# Reading a minibinder's interface with an SRPBCC protein

The target, an SRPBCC family protein from Actinomycetes: MPARVLTNTFHVDAAPEEVFEHLTTPESYIGLSPLVVAVRDVDTSEPGVVRYTSIERFRFLGLKYDNPIAVTLLTEHLAGGLSVRGQVRSPGGVHMGYRFDLSPEAGGTRMDDRLDLSAPWLVVGFAAGQARKVQLARARILAERLSGRSTRGS

The starting design, a minibinder of 88 residues: NDNDPFTKEELEAGRRDFNRIAGHNPAGIYAFLAQAAAELAADDDGDSERRRRVRRMMRVMRHMMRRYMEAEENGEDFDEVIDEEIRQ

Predicted starting complex, target first:
Amino acid sequence: MPARVLTNTFHVDAAPEEVFEHLTTPESYIGLSPLVVAVRDVDTSEPGVVRYTSIERFRFLGLKYDNPIAVTLLTEHLAGGLSVRGQVRSPGGVHMGYRFDLSPEAGGTRMDDRLDLSAPWLVVGFAAGQARKVQLARARILAERLSGRSTRGS
Amino acid sequence: NDNDPFTKEELEAGRRDFNRIAGHNPAGIYAFLAQAAAELAADDDGDSERRRRVRRMMRVMRHMMRRYMEAEENGEDFDEVIDEEIRQ
């Protein structure tokens, strides 16, 4: 199955622990991904793992479908720093994995964003092009949302 | 008719809605098509107007996918490709 890797590095003006808590809370993804309207079935029974269903609402030419997405987050600290990993499975054979590595730096957190995408050969280029737009938009929204969490407050 | 040429309104709205879904979740295009196909397969109430709308919508979405992939392969801007199609 063809795969693409997309990377981005950006700064968030908040402490790494605050960014980590935000990215490991399922409800925080509402509005971060603007088509996500709900989260449900949150399961934290396994230490370091959060599983939930994300509900995305799509509209095309006046028709609406709610798309339930199974999401798995890893919520533990990893050796060498803070990391958040997530898995998204969608109908149609498209799988996305993402990883944020969080490092302290002057004024807040350095974010290293990695997105792994696999999709059928005929459509992988399209999927990757659109995923890049999402990756950059999410970085902007996250940085704006957490702005003002200066180094003073930690 | 399902095979009629796309109207200006369909192309404009289709591009806008396509970009919104794909920009949020690239896999969402496939999820949307899969749900639409499942709806057509489960036609218990015989709603022919709804079925026609769903089939037409799927044709427009597949068209947007095709035009996007062609634009990317040719090094062209997808939005401009659709703008030119509208002018024809």
């Amino acid at each position: 199955m063809p795969a693409r890797v997309l990377t981005n590095t950006f700064h968030v003006d908040a402490a790494p622990e605050e960014v980590f808590e935000h990215l490991t809370t399922p409800e925080s993804y509402i509005g971060l991904s603007p088509l996500v309207v709900a989260v449900r079935d949150v399961d934290t029974s396994e230490p370091g793992v959060v599983r939930y269903t994300s509900i995305e609402r799509f509209r095309f030419l006046g028709l609406k479908y709610d798309n339930p997405i199974a999401v798995t987050l890893l919520t533990e600290h990893l050796a060498g720093g803070l990391s958040v990993r997530g898995q998204v499975r969608s109908p149609g054979g498209v799988h996305m994995g993402y990883r944020f590595d969080l490092s302290p730096e002057a004024g807040g957190t350095r974010m290293d964003d990695r997105l792994d995408l696999s999709a059928p050969w005929l459509v992988v280029g399209f999927a990757a092009g659109q995923a890049r737009k999402v990756q950059l938009a999410r970085a902007r929204i996250l940085a704006e949302r957490l702005s003002g969490r200066s180094t003073r407050g930690s | 008719n399902d095979n009629d040429p796309f109207t200006k309104e369909e192309l404009e709205a289709g591009r806008r809605d396509f970009n919104r879904i794909a920009g949020h979740n690239p896999a969402g295009i496939y999820a949307f098509l899969a749900q639409a196909a499942a709806e057509l397969a489960a036609d218990d109430d015989g709603d022919s107007e709804r079925r026609r709308r769903v089939r037409r919508m799927m044709r427009v979405m597949r068209h947007m996918m095709r035009r996007y992939m062609e634009a990317e392969e040719n090094g062209e801007d997808f939005d401009e490709v659709i703008d030119e199609e509208i002018r024809q």

The site on the target was largely hydrophobic. Strands and a connecting loop presented F58, F60, L61, L63 and Y65, other loops supplied L35, P91, V94 and V123, and a helix carried F126. Its polar residues included E56, N67, Q130 and K133. The binder met this surface with its first three helices and the loop after helix 1.

Every structure and outcome here came from computation, and no affinity was measured. Each step was made on the best design so far, called the baseline, and compared with it.

## Helix 1 and its neighbours

In step 1, H24M+A31Q+V60K was predicted to weaken binding greatly. Binder H24 had hydrogen-bonded to target E56, A31 had rested on target P91, and V60 on target F60 and L61. The variant could not be placed reliably, so a lost hydrogen bond or a charge beside hydrophobic residues were only possible causes.

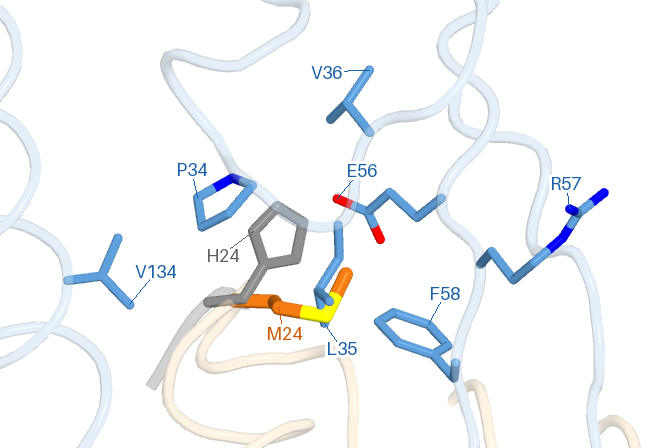
H24M laid onto the baseline pose, with the old side chain gray, the new one orange, and target residues including L35 and E56 blue. Throughout, dashed lines are the polar contacts of just the one model drawn; the description keeps to bonds found in a majority of the models.

Step 2, M61K+M69Y, also sent computed binding far down. These helix 3 methionines had touched the target, M61 at F60 and M69 at V123 and F126. No dependable complex emerged, but lysine's charge or tyrosine's rigid ring may have suited these surfaces less than flexible, nonpolar methionine.

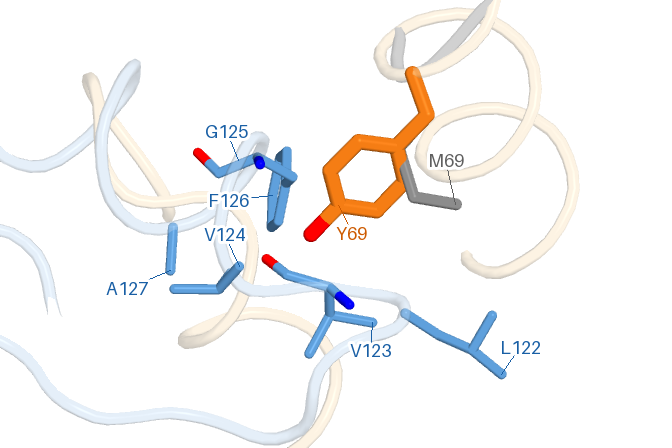
M69Y overlaid on the baseline pose, beside target V123 and F126.

With G14W+H24I in step 3, the design was less likely to bind, by the model. The tryptophan reached target F60, L61 and F126, where glycine had made little contact. The isoleucine stayed against target L35 but gave up the hydrogen bond to E56, and binder I29 left target F126. The added hydrophobic bulk apparently did not repay these losses.

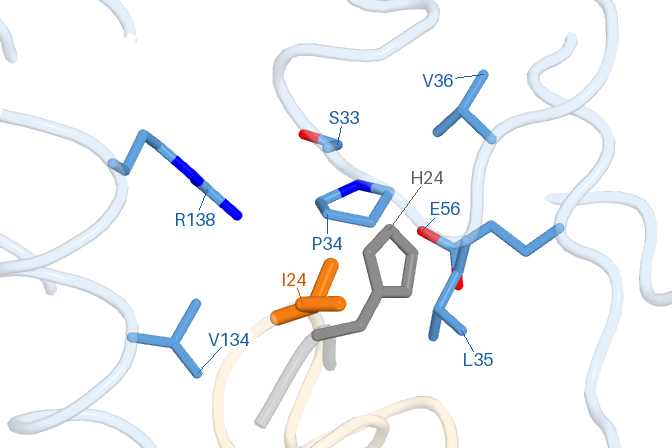
H24I among target S33, P34, L35, E56 and V134.

Step 4 combined D17Y+I29W+V54I, and computed binding fell sharply. Binder D17 had lain against target F60 and hydrogen-bonded to the backbone of L61. Binder I29 had met target F126, while V54 only grazed the site. Without a trustworthy pose, loss of that bond could not be distinguished from crowding by larger side chains.

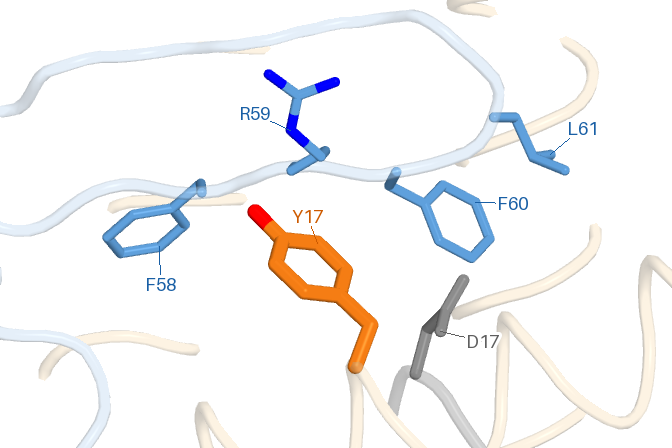
D17Y beside target F58, R59, F60 and L61.

D17I+A22L+P26V, step 5, was predicted to weaken binding. The new leucine reached target F126 and the valine reached target M96. Isoleucine at binder position 17 covered target F58 and F60, but its side chain could not bond to the L61 backbone. That loss, or the removal of proline's restraint on the binder loop, may have outweighed the new packing.

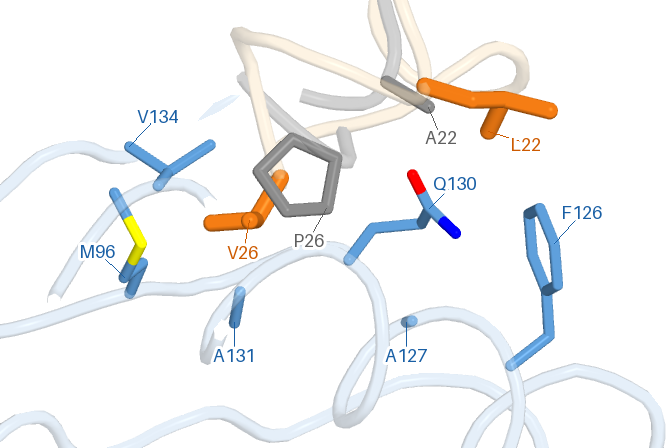
P26V and A22L with target M96, F126, Q130 and A131.

In step 6, A13F+Y30V+M61F left computed binding about the same, so the starting design remained the baseline. Binder F13 hardly reached target L61, and binder F61 sat on target F60 as methionine had. Position 30 kept target V94 and exchanged V123 and F126 for G92. The tyrosine looked dispensable, although opposing effects could have cancelled.

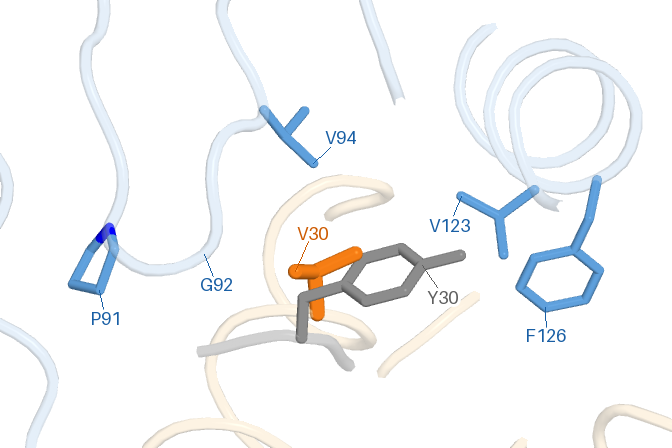
Y30V near target G92, V94, V123 and F126.

Step 7, G14A+G23D+H24N, was predicted to strengthen binding and became the baseline. Both glycines had scarcely met the target. Now binder A14 touched target F60, and D23 formed a salt bridge with target K133. Binder N24 lay against target P34 and L35 without histidine's bond to E56, so that bond was not essential. The charge pair and alanine's preference for helices were plausible benefits, but no mutation was tested alone.

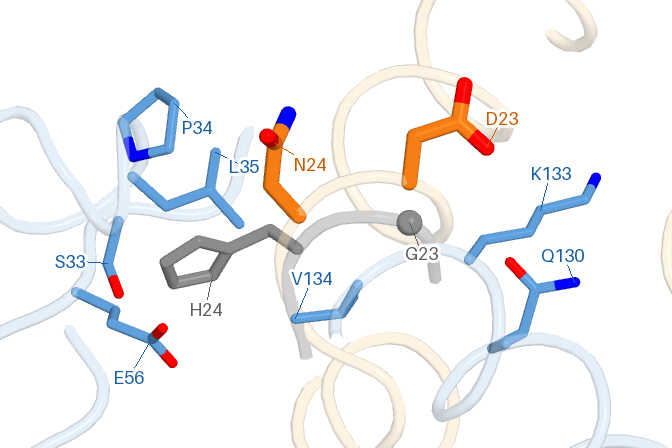
H24N and G23D with target P34, L35, E56 and K133.

After D17I+V54H in step 8, the model judged the design far less likely to bind and gave no reliable arrangement for it. The mutations removed the aspartate that bonded to the backbone of target L61, and put a polar ring where valine had skirted target L63 and Y65. Either could have contributed.

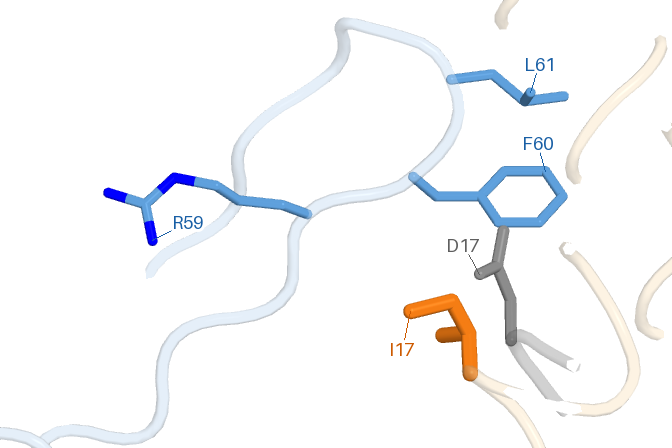
D17I next to target R59, F60 and L61.

Step 9 paired D17Y+G28L, and computed binding again dropped steeply. Besides removing the same aspartate, it added bulk at a helix 2 glycine that had just brushed target F58. Crowding was possible, though the complex was too uncertain to show it.

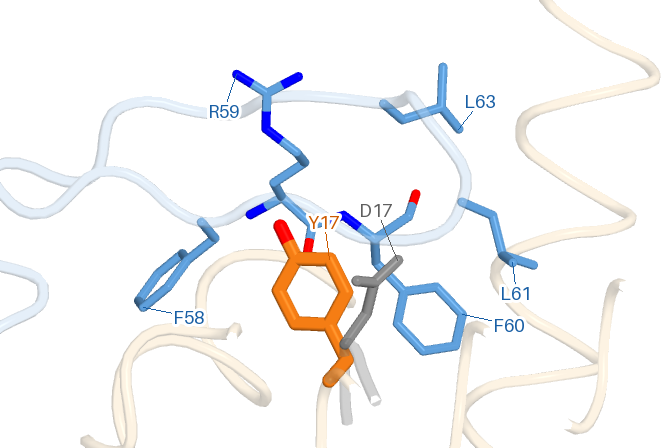
D17Y superimposed on the baseline pose, near target F58, F60 and L61.

## Helix 2 and the target's strands and loops

In step 10, Q35L+V54Y+V60Y was predicted to weaken binding. The new leucine touched target Y65 and P91 but lacked glutamine's hydrogen bond to N67. The tyrosines found target F60, L61 and L63, while binder A31 and A36 lost target F58 and Y65, respectively. Larger side chains may have disturbed the seating of helix 2.

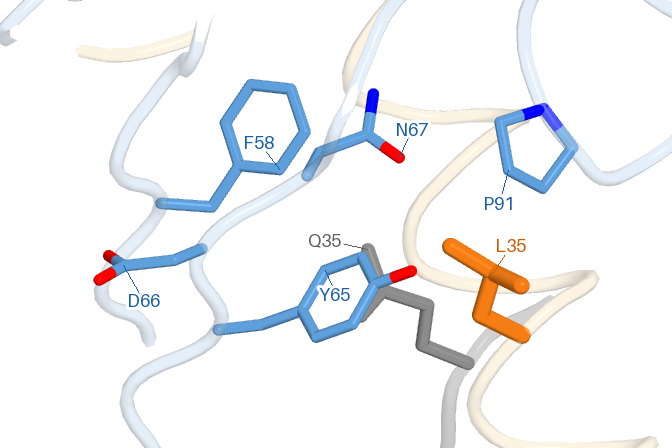
Q35L with target Y65, N67 and P91.

Computed binding went down with F32A+Q35D+I82L in step 11. Binder F32 had spanned target F58, F60 and Y65, whereas alanine reached only F58. Binder D35 kept target Y65 but made no bond to N67, and position 82 had no lasting target contact before or after. A gap among the aromatic rings was a reasonable, unproven explanation.

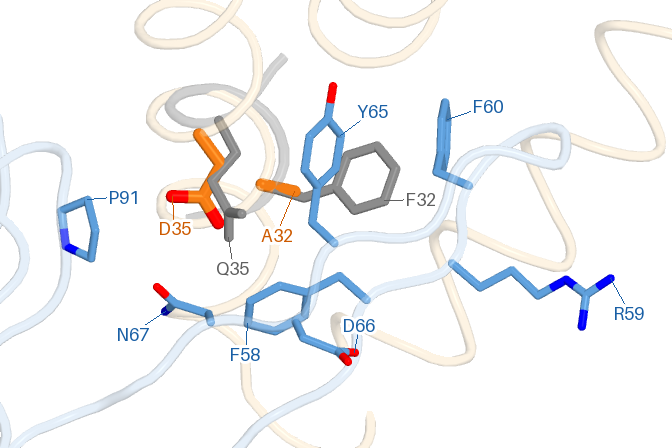
F32A and Q35D facing target F58, F60, Y65 and N67.

Step 12 was the single mutation Y30E, which made the design more likely to bind, by the model, and was carried forward. Glutamate retained target V94 and V123, gained G92 and lost F126. No salt bridge appeared, so the contacts did not fully explain the gain. Perhaps its methylene groups preserved packing on target V123, which valine had lost in step 6, while its charged tip faced water.

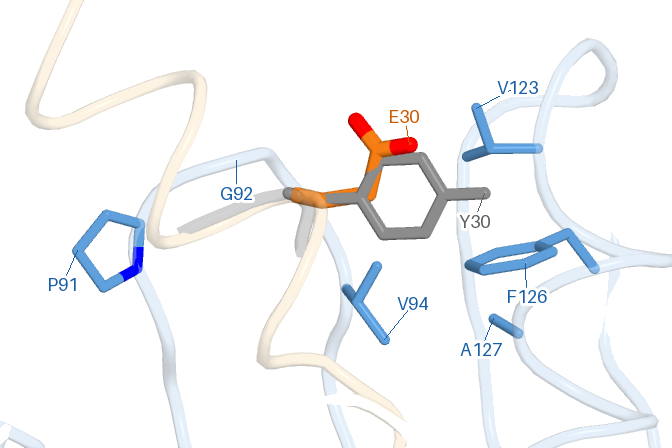
Y30E among target G92, V94, V123 and F126.

G28I, alone in step 13, was predicted to weaken binding severely. Isoleucine made contact with target E56 and F58, but binder P26 lost target M96 and A131, and A14 lost target L61. Having no side chain, glycine lets a helix approach closely, and a branched replacement probably wedged the partners apart. This reading also fitted the leucine in step 9.

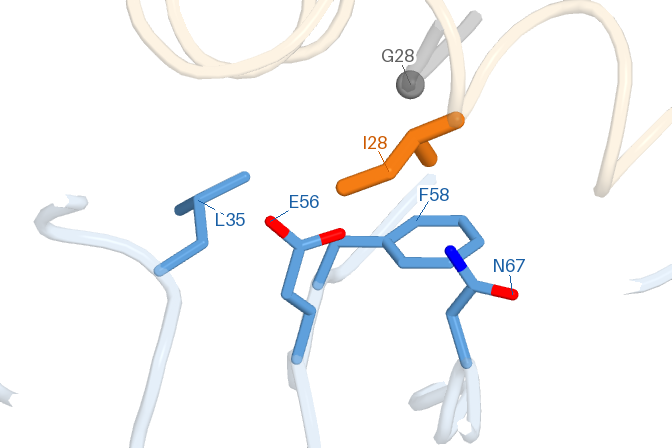
G28I beside target L35, E56, F58 and N67.

Step 14 introduced A14M+Q35Y+R53E, with a large fall in computed binding. The methionine touched target L61 but no longer F60, and binder position 53 lost target L63. The new tyrosine stayed on target Y65, yet binder A36 lost its packing there and E39 its hydrogen bond. The damage could not be assigned to one mutation.

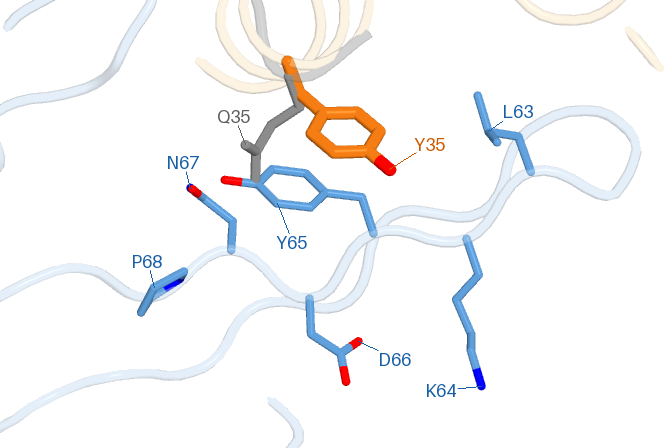
Q35Y near target L63, Y65 and N67.

With F32L in step 15, predicted binding was essentially unchanged, and the baseline kept phenylalanine. Leucine reached the same target residues, F58, F60 and Y65. Set beside the alanine of step 11, this suggested that the position needed hydrophobic volume more than an aromatic ring.

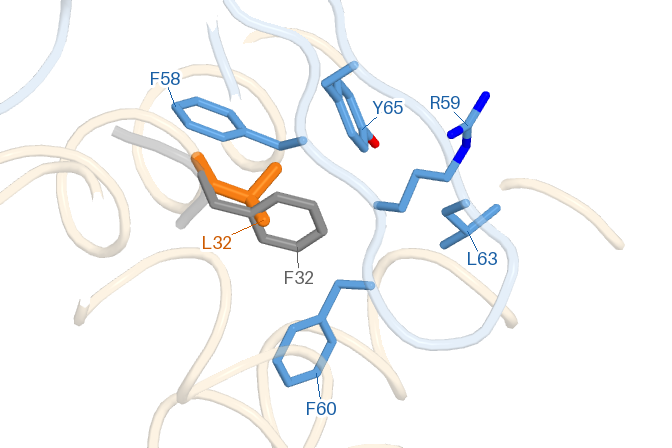
F32L with target F58, F60 and Y65.

Step 16, A31G, made the design less likely to bind, by the model. Alanine's methyl group had rested against target F58 and P91, which glycine could hardly reach. Lost packing, a more flexible helix, or both probably accounted for the decline.

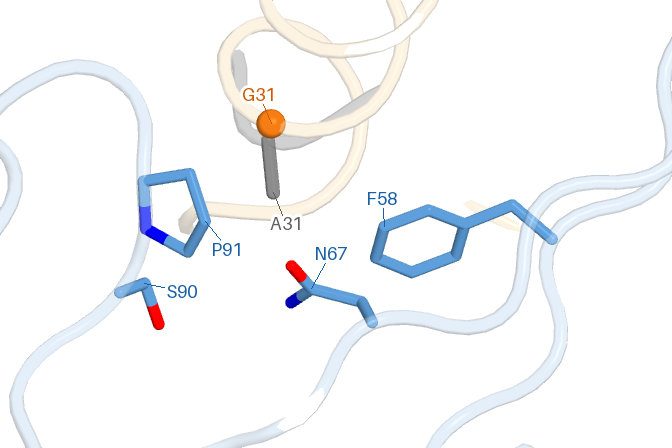
A31G near target F58 and P91.

## The face opposite target F126

In step 17, D17A+F18H+A34I was predicted to weaken binding greatly. In the baseline, binder D17 bonded to the backbone of target L61, F18 met target F126, and A34 met target P91. The variant had no credible pose, leaving the missing carboxylate, the more polar ring and the added bulk all as candidates.

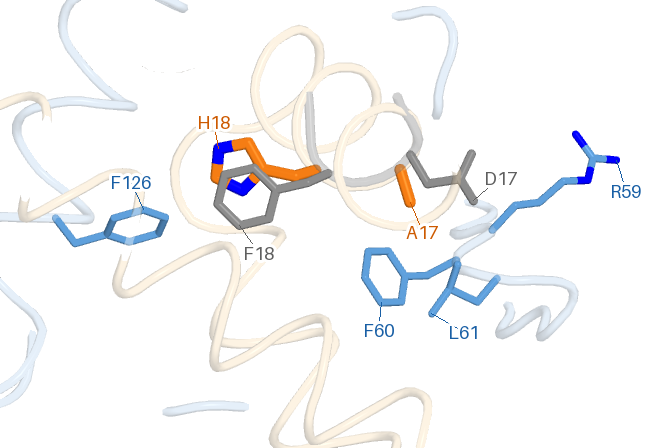
D17A and F18H laid onto the baseline pose, with target F60, L61 and F126.

In step 18, I29V+M65R raised computed binding, and both mutations were kept. The smaller valine still touched target F126, while arginine reached V123 as well as F126, presumably through the nonpolar part of its long side chain. Elsewhere, binder F32 gained target L63 and M57 gained target L61. The pair may have let the helices settle more closely, but their separate effects were unknown.

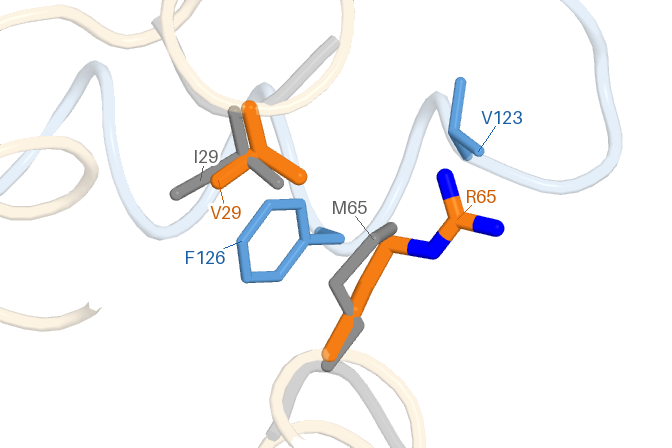
M65R and I29V beside target V123 and F126.

## The interface as a whole

The best design carried G14A+G23D+H24N+I29V+Y30E+M65R and was, by the model, far more likely to bind than the starting design.

Its sequence: NDNDPFTKEELEAARRDFNRIADNNPAGVEAFLAQAAAELAADDDGDSERRRRVRRMMRVMRHMRRRYMEAEENGEDFDEVIDEEIRQ

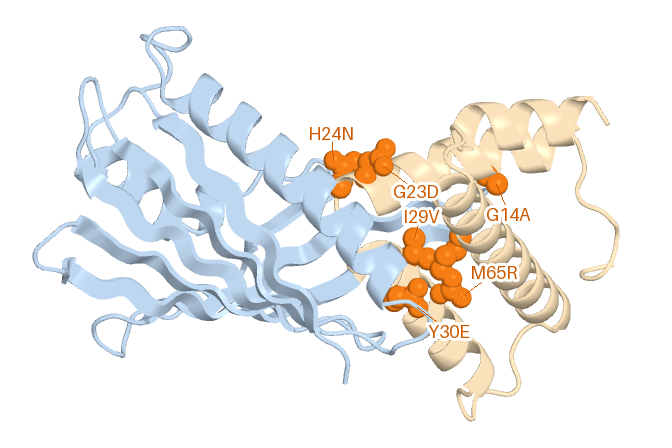
The final complex, with the target pale blue, the binder pale orange, and side chains that differ from the start as orange spheres.

The predictions favored nonpolar cover over the target's aromatic patches. Binder A14, I21, F32, M57, V60 and M61 covered the region around target F58, F60 and L61, with leucine serving about as well at position 32. Binder F18, V29, R65, Y68 and M69 gathered around target F126. Along helix 2, single mutations gave the clearest preferences: glycine over isoleucine at 28, glutamate over tyrosine at 30, and alanine over glycine at 31.

Around this packing, the favored design placed matched polar groups: binder D17 at the backbone of target L61, D23 at target K133, N25 at target E56, and E39 at target Y65. Every variant that replaced binder D17 or Q35 lowered computed binding, though always in company with other mutations.

The predictions therefore argued for keeping those polar residues, and for avoiding bulk at binder position 28 or loss of the methyl group at 31. More tentatively, they disfavored a very small residue at 32 and lysine facing target F60. Larger hydrophobic side chains often made new contacts while existing ones disappeared, so a close fit appeared to matter more than added bulk.